# Varying a helical minibinder against ribosomal protein uS9

The target is uS9, a protein of the small ribosomal subunit from Borreliella afzelii.

Target sequence: MKKSNFSNVNLSMGTGRRKSSVARVYIREGSGNIKVNNRDFDSYIQLENLRTMALSPLVLTNTLGKYDLYINVYGGGISGQSGAIRHGISRALFELDESNKMILRSNGFLTRDSRKVERKKFGQKKARKSFQFSKR

The starting binder, 63 residues long: DDEEHDEKTLKMLDEKIAAAEQELAEARANGDPDEKKKARRLRKLKEYKESMLRMRAKRKANQ

Modelled complex:
């Protein structure tokens, strides 16, 4: 019978990673409900600073309260999971609307916290900029 | 520094809240079927701002 509605259609998906934590974020039409591992967002992430960190991409892109988010997260502790969620939200928002790219990139939300591998200080010339030609 | 960054973030939030307040007011005046969604969005923005203010006050109390 009629079991589906528009809120069951994923508008975009993003995978986020932080340390050993992995988050898969699905964006659906809705009114701002956020579920993490089938629990309410505020019940899952109880520390206020971690909640605001995870939500910041939604605020910066003016999408807070516009969509329902469904998030599956595993691995690591709550701090790493919150970072993975932020990264996953950001990637889902980029897939949803590429106009979000500039604000998300300027705040560093589209990269997992990858260090500049082989970045060297004075005296070493093997240092490679991570987002130049090495991305080919 | 931290205080300047907080001020910029709060200013940005105030601008977003003012825009959302205007959208809600227009929706109410026009009988927009999305009025309740716009009211909820405004509430979520205000809650986010209140969280930022609480964290800022906590940092100042620890100085």
């Amino acid at each position: 019978m009629k079991k589906s509605n528009f809120s069951n259609v994923n508008l975009s998906m993003g995978t986020g990673r932080r340390k050993s934590s992995v988050a898969r974020v699905y964006i659906r039409e809705g009114s701002g409900n956020i579920k993490v591992n089938n629990r309410d967002f505020d019940s899952y992430i109880q520390l206020e600073n971690l909640r605001t960190m995870a939500l910041s991409p939604l605020v910066l892109t003016n999408t807070l309260g516009k969509y329902d988010l469904y998030i599956n997260v595993y691995g690591g502790g709550i701090s790493g999971q919150s970072g993975a969620i932020r990264h996953g939200i950001s990637r889902a928002l980029f897939e949803l609307d590429e106009s979000n790219k500039m604000i998300l990139r300027s705040n560093g939300f589209l990269t997992r916290d990858s260090r500049k591998v082989e970045r060297k200080k004075f005296g070493q010339k093997k240092a490679r900029k991570s987002f130049q030609f090495s991305k080919r | 520094d931290d205080e300047e960054h907080d001020e910029k973030t709060l200013k940005m939030l105030d601008e977003k809240i003012a825009a959302a307040e205007q959208e809600l007011a227009e929706a109410r005046a026009n009988g927009d079927p999305d009025e309740k969604k716009k009211a909820r969005r405004l509430r979520k923005l205000k809650e986010y701002k209140e969280s930022m203010l609480r964290m800022r006050a906590k940092r100042k109390a620890n100085q």

All structures and binding effects here come from computation, and none is an experimental measurement.

The target's site combines helical residues (D42, E48, N49, T52, L55, S56, V59, L60) with loop residues (E29, G30, S31, N62, L64, G65, K66). It offers hydrophobic side chains, charged groups and exposed backbone.

Initially, the binder's first helix lays M12 and K16 against target V59 and L60. Its second helix presents K37, R40, R41 and K44 to the target's loops, Y48 to target T52, L55 and V59, and S51, R54 and M55 to the area around target E48. Each variant is made from, and compared with, the best design so far, called the template.

## 1. S51D

The prediction for binder S51D is reduced binding. The serine, on the second helix, hydrogen-bonds to target E48. Aspartate stays against E48 but loses that bond, forming a salt bridge with target R51 instead. Binder K37 also loses its hydrogen bonds to the target backbone. Placing one carboxylate beside another plausibly costs more than the new bridge repays. The starting design remains the template.

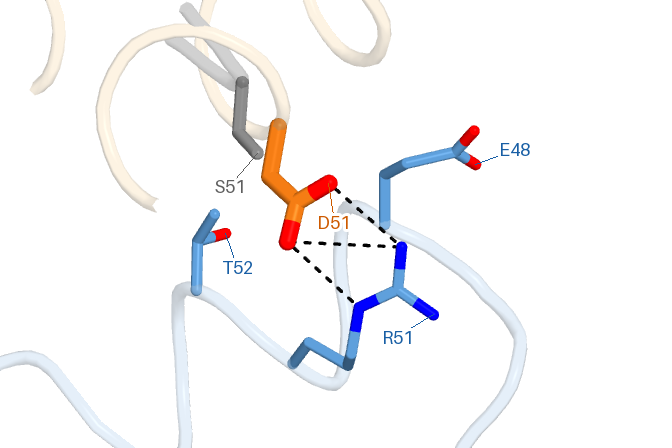
Binder S51D beside target E48, R51 and T52, with the old side chain gray, the new one orange and target residues blue. Dashes in these pictures mark polar contacts in a single prediction; the text goes by what most predictions agree on, which may be fewer bonds.

## 2. K16Q and K44A

The K16Q, K44A variant's affinity is estimated to be far lower than the template's. Binder K16 originally touches target V59 and L60 and hydrogen-bonds to N62, while binder K44 rests against target G32 and L64. The variant cannot be placed reliably on the target, so there are no new contacts to interpret, and this result alone cannot separate the substitutions. The pair is dropped.

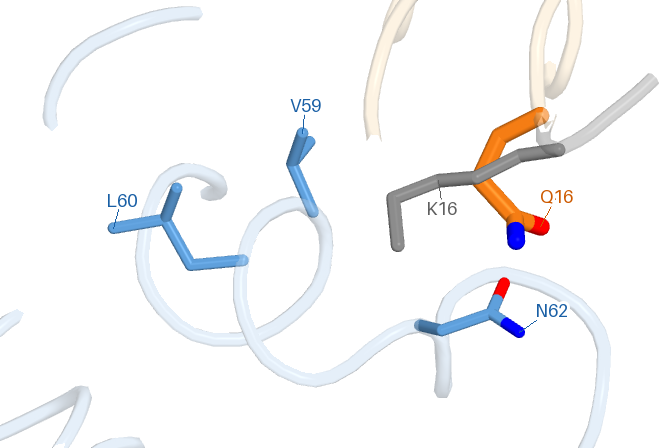
Binder K16Q with target V59, L60 and N62.

## 3. K16Q

On its own, K16Q in the binder strengthens predicted binding. Glutamine gives up lysine's contact with target L60 and its hydrogen bond to N62, but stays beside N62 and bonds to the backbone of target V59. A shorter, neutral amide seems well suited to this end of the target helix. Binder R41 gains a hydrogen bond to target N62, and binder L45 and Y48 settle against target L64.

K16Q enters the template. The comparison also implicates K44A in the previous loss, at least in that sequence context.

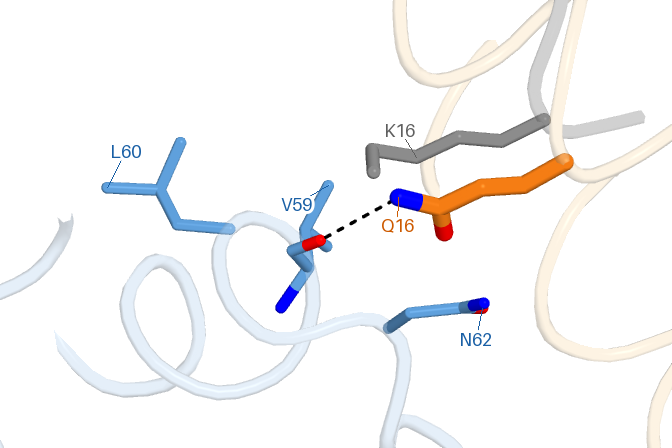
Binder K16Q near target V59, L60 and N62.

## 4. Q16T, K37Q, R40Y and K44Y

Together, binder Q16T, K37Q, R40Y and K44Y are expected to lower affinity sharply. In the template, Q16, K37 and R40 hydrogen-bond to the target backbone at V59, G30 and S31, respectively, while K44 only grazes target G32 and L64. No trustworthy bound arrangement emerges for the variant. Lost hydrogen bonds or crowding of the loops by aromatic rings could be responsible, but no single substitution can be blamed. The template stands.

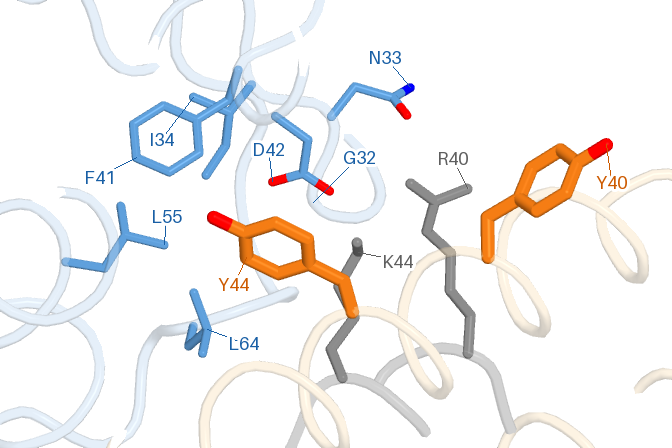
Binder K44Y and R40Y amid target residues including G32, N33, D42 and L64.

## 5. R40A, R41N, K44A and M55L

The computed estimate is that binder R40A, R41N, K44A and M55L together strengthen binding slightly. A40 loses arginine's hydrogen bonds but still touches target S31. N41 loses the bond to target N62, keeps the one to the L64 backbone, and removes a positive charge close to target K66. A44 sits against target L64, and binder L55 adds target E48 to methionine's contacts with N49 and T52. Binder K37 gains a salt bridge to target E29.

Relief of charge repulsion may contribute, though the credit belongs to the group. Notice that K44A is tolerated in this company, unlike in variant 2. All four substitutions carry forward.

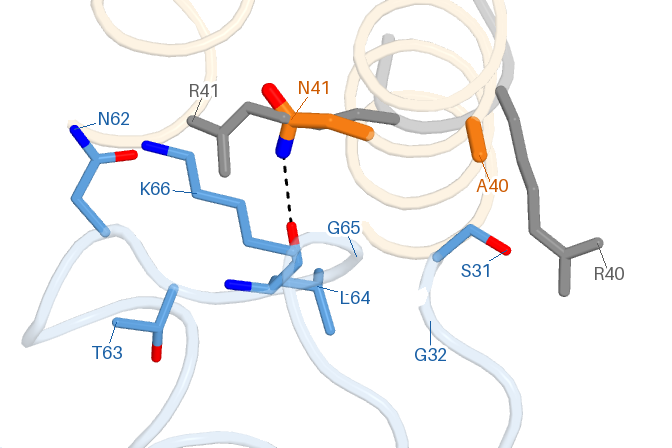
Binder R41N and R40A with target loop residues including S31, N62, L64 and K66.

## 6. G31R and L53E

For binding to the target, G31R with L53E is predicted to be roughly neutral. Binder position 31 lies in the connecting loop and position 53 on the second helix, and neither makes lasting contact with the target before or after. Elsewhere, binder Y48 picks up target S56, while binder K37 loses its bridge to target E29. The template is unchanged.

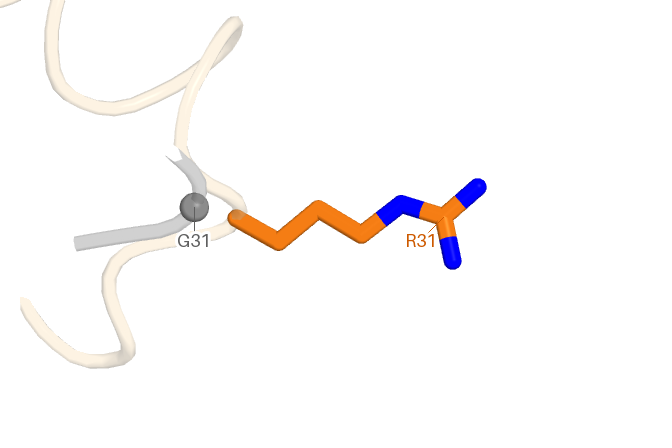
Binder G31R, with no target residue near enough to draw.

## 7. D2Q, G31R and E47K

The prediction for binder D2Q, G31R and E47K is enhanced binding. Positions 2 and 31 remain out of steady contact. At position 47, on the second helix, glutamate has no regular partner, whereas lysine forms a salt bridge with target D42. That charge pairing is the likeliest explanation, although E47K is not tested alone and all three substitutions make the binder more positive. This variant becomes the template.

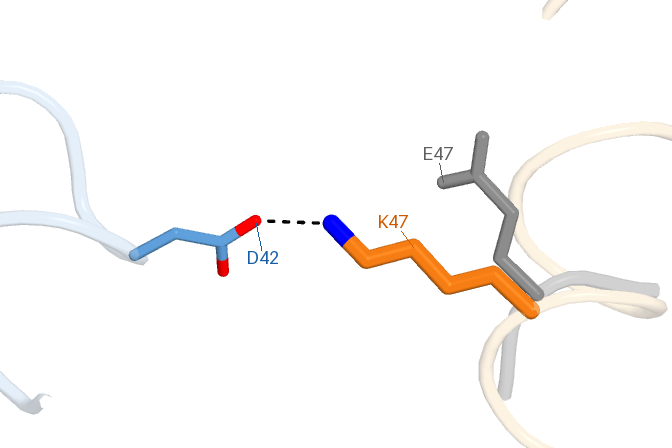
Binder E47K and target D42.

## 8. A44F

The A44F variant's affinity is estimated to be far below the template's. Binder A44 lightly brushes target L64 and G65. Phenylalanine reaches target R51, T52, L55, V59 and L64, but the whole binder shifts. Binder N41 loses its bond to the target L64 backbone, and binder L13 and A40 leave target V59 and S31, respectively. The ring apparently cannot fit the original arrangement: a side chain can gain contacts while the interface suffers. A44 stays.

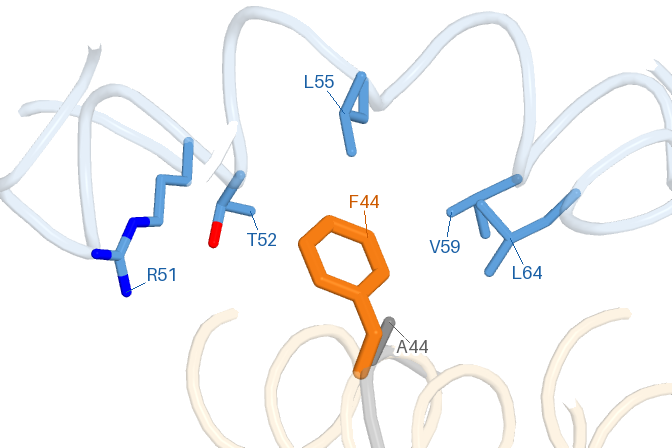
Binder A44F with target R51, T52, L55, V59 and L64, the old binder overlaid on the new pose.

## 9. R54T

R54T in the binder weakens modelled binding. Arginine, late in the second helix, forms a salt bridge with target E48. Threonine still touches E48 but is short and uncharged, so the lost charge pairing is the probable cause. An added contact between binder Y48 and target S56 does not make up the difference. The template keeps R54.

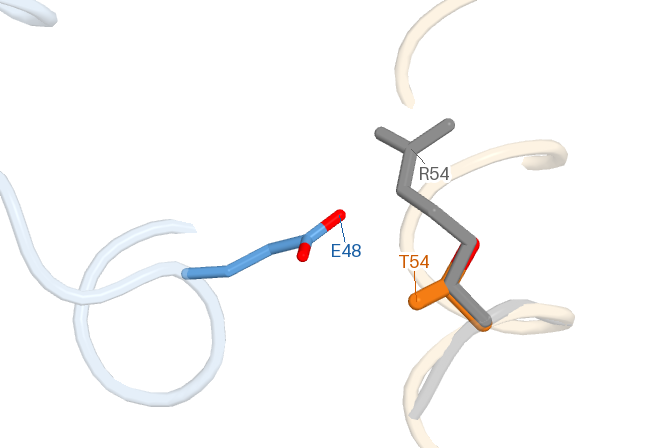
Binder R54T and target E48.

## 10. M52H and K60L

Binder M52H and K60L are expected to raise affinity slightly. Both lie on the second helix, and neither the old nor the new side chains engage the target consistently. The contacts do not explain this small gain. Both substitutions join the template.

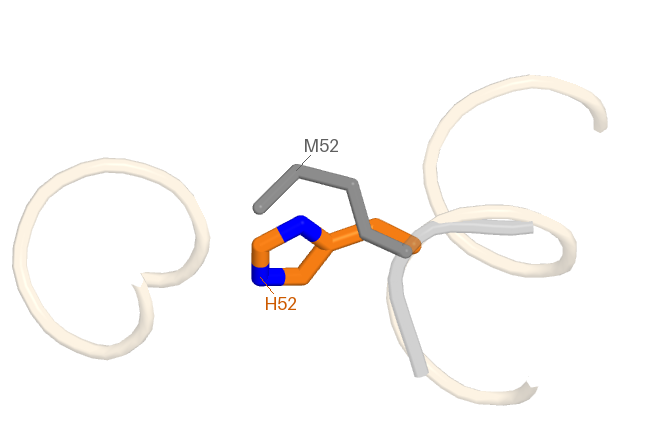
Binder M52H, with no target residue near enough to draw.

## 11. K47H and S51N

The calculation suggests that binder K47H with S51N greatly weakens binding. K47's salt bridge to target D42 and S51's hydrogen bond to target E48 both disappear, and the binder moves. H47 now hydrogen-bonds to target N49 and T52, which N51 only skims. Binder N41 also loses its hold on target L64 and K66. The new bonds seem a poor exchange for the original arrangement, though either substitution could drive the shift. Neither is kept.

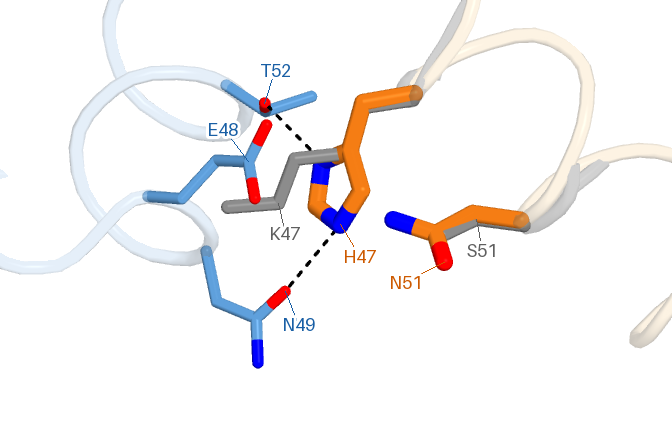
Binder K47H and S51N with target E48, N49 and T52, the old binder overlaid on the new pose.

## 12. M12L, Q16S, A40L and L55V

For predicted binding, the binder combination M12L, Q16S, A40L and L55V is detrimental. L12 loses target V59 and retains only a faint contact with target L60. S16 trades the backbone bond at target V59 for a bond to N62. L40, despite its size, hardly meets target S31, and V55 no longer reaches target T52. Several small losses of fit may add up, but their shares are unknown. The template stays as it is.

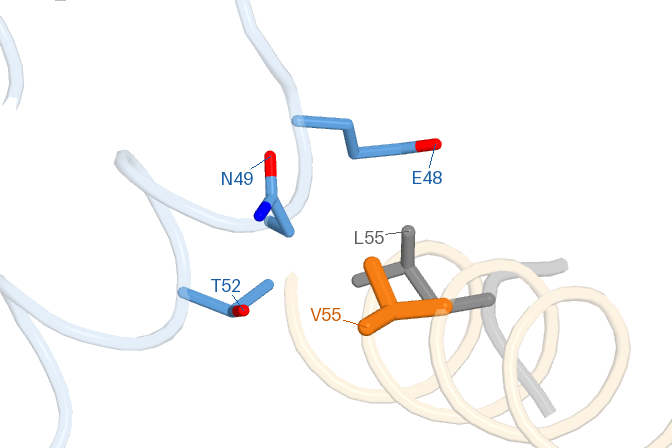
Binder L55V with target E48, N49 and T52.

## 13. A44L and L55H

The prediction for binder A44L with L55H is much reduced binding. The binder is displaced, with L44 meeting target T52 and L55 in place of L64, and H55 losing steady contact altogether. As with A44F, binder N41 loses its backbone bond and binder L13 leaves target V59. The resemblance suggests that bulk at position 44 is again disruptive, although L55H may contribute. Both are discarded.

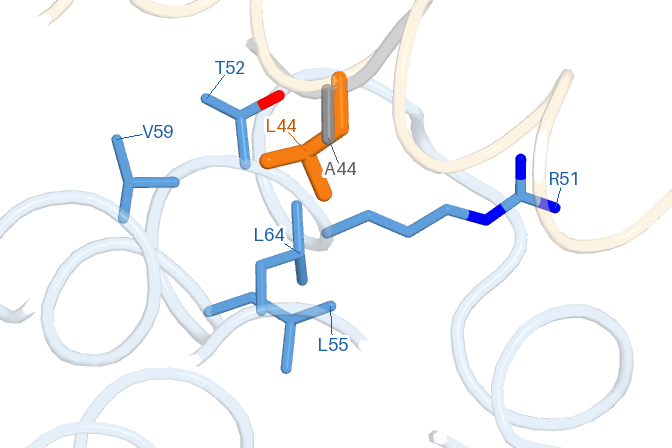
Binder A44L with target R51, T52, L55, V59 and L64, the old binder overlaid on the new pose.

## 14. D1S and A19G

The D1S, A19G variant's affinity is estimated to be higher than the template's. Position 1 is the binder's amino terminus and position 19 lies in its first helix. Neither has a persistent target contact in either design, so the interface offers no clear explanation. Both substitutions are retained.

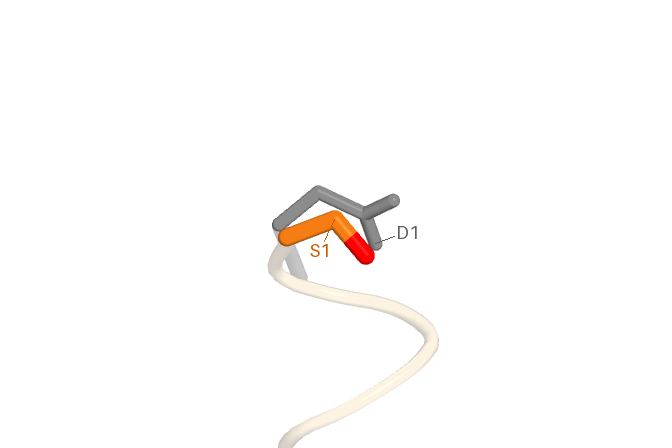
Binder D1S, with no target residue near enough to draw.

## What this target wants from a binder

Variant 14 is the best design overall, with a confidently modelled interface and predicted binding far better than the start. It carries D1S, D2Q, K16Q, A19G, G31R, R40A, R41N, K44A, E47K, M52H, M55L and K60L.

Final sequence: SQEEHDEKTLKMLDEQIAGAEQELAEARANRDPDEKKKAANLRALKKYKESHLRLRAKRLANQ

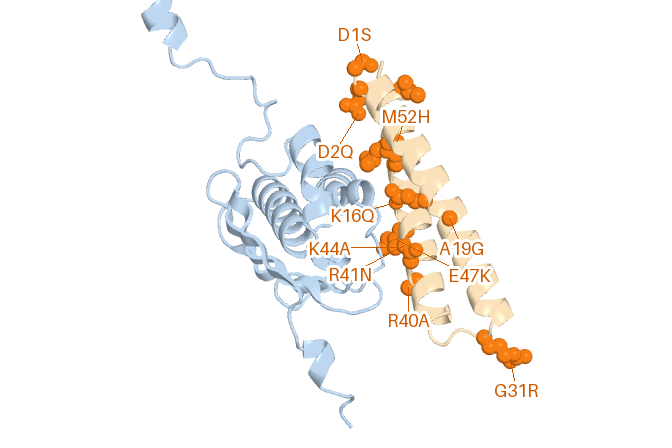
The final complex, with the target pale blue, the binder pale orange and side chains that differ from the start as orange spheres.

The predictions favor a hydrophobic center. Binder M12 and L13 cover target V59, and binder A44 and L45 meet target L64. Binder Y48, never varied, spans target T52, L55, V59 and L64 and bonds to the T52 backbone. Leucine at binder position 55 extends the contact to target E48 and N49.

Around that center, they favor neutral amides at binder positions 16 and 41, bonding to the target backbone at V59 and L64, and a small hydroxyl at position 51 for target E48. Positive side chains at binder positions 37, 47 and 54 pair with target E29, D42 and E48, respectively, while alanine suffices at position 40.

The predictions argue against bulk at binder position 44, an acid at position 51 and loss of the positive charge at position 54. They also disfavor new contacts that come at the price of shifting the binder and breaking its hydrogen bond to the target's L64 backbone.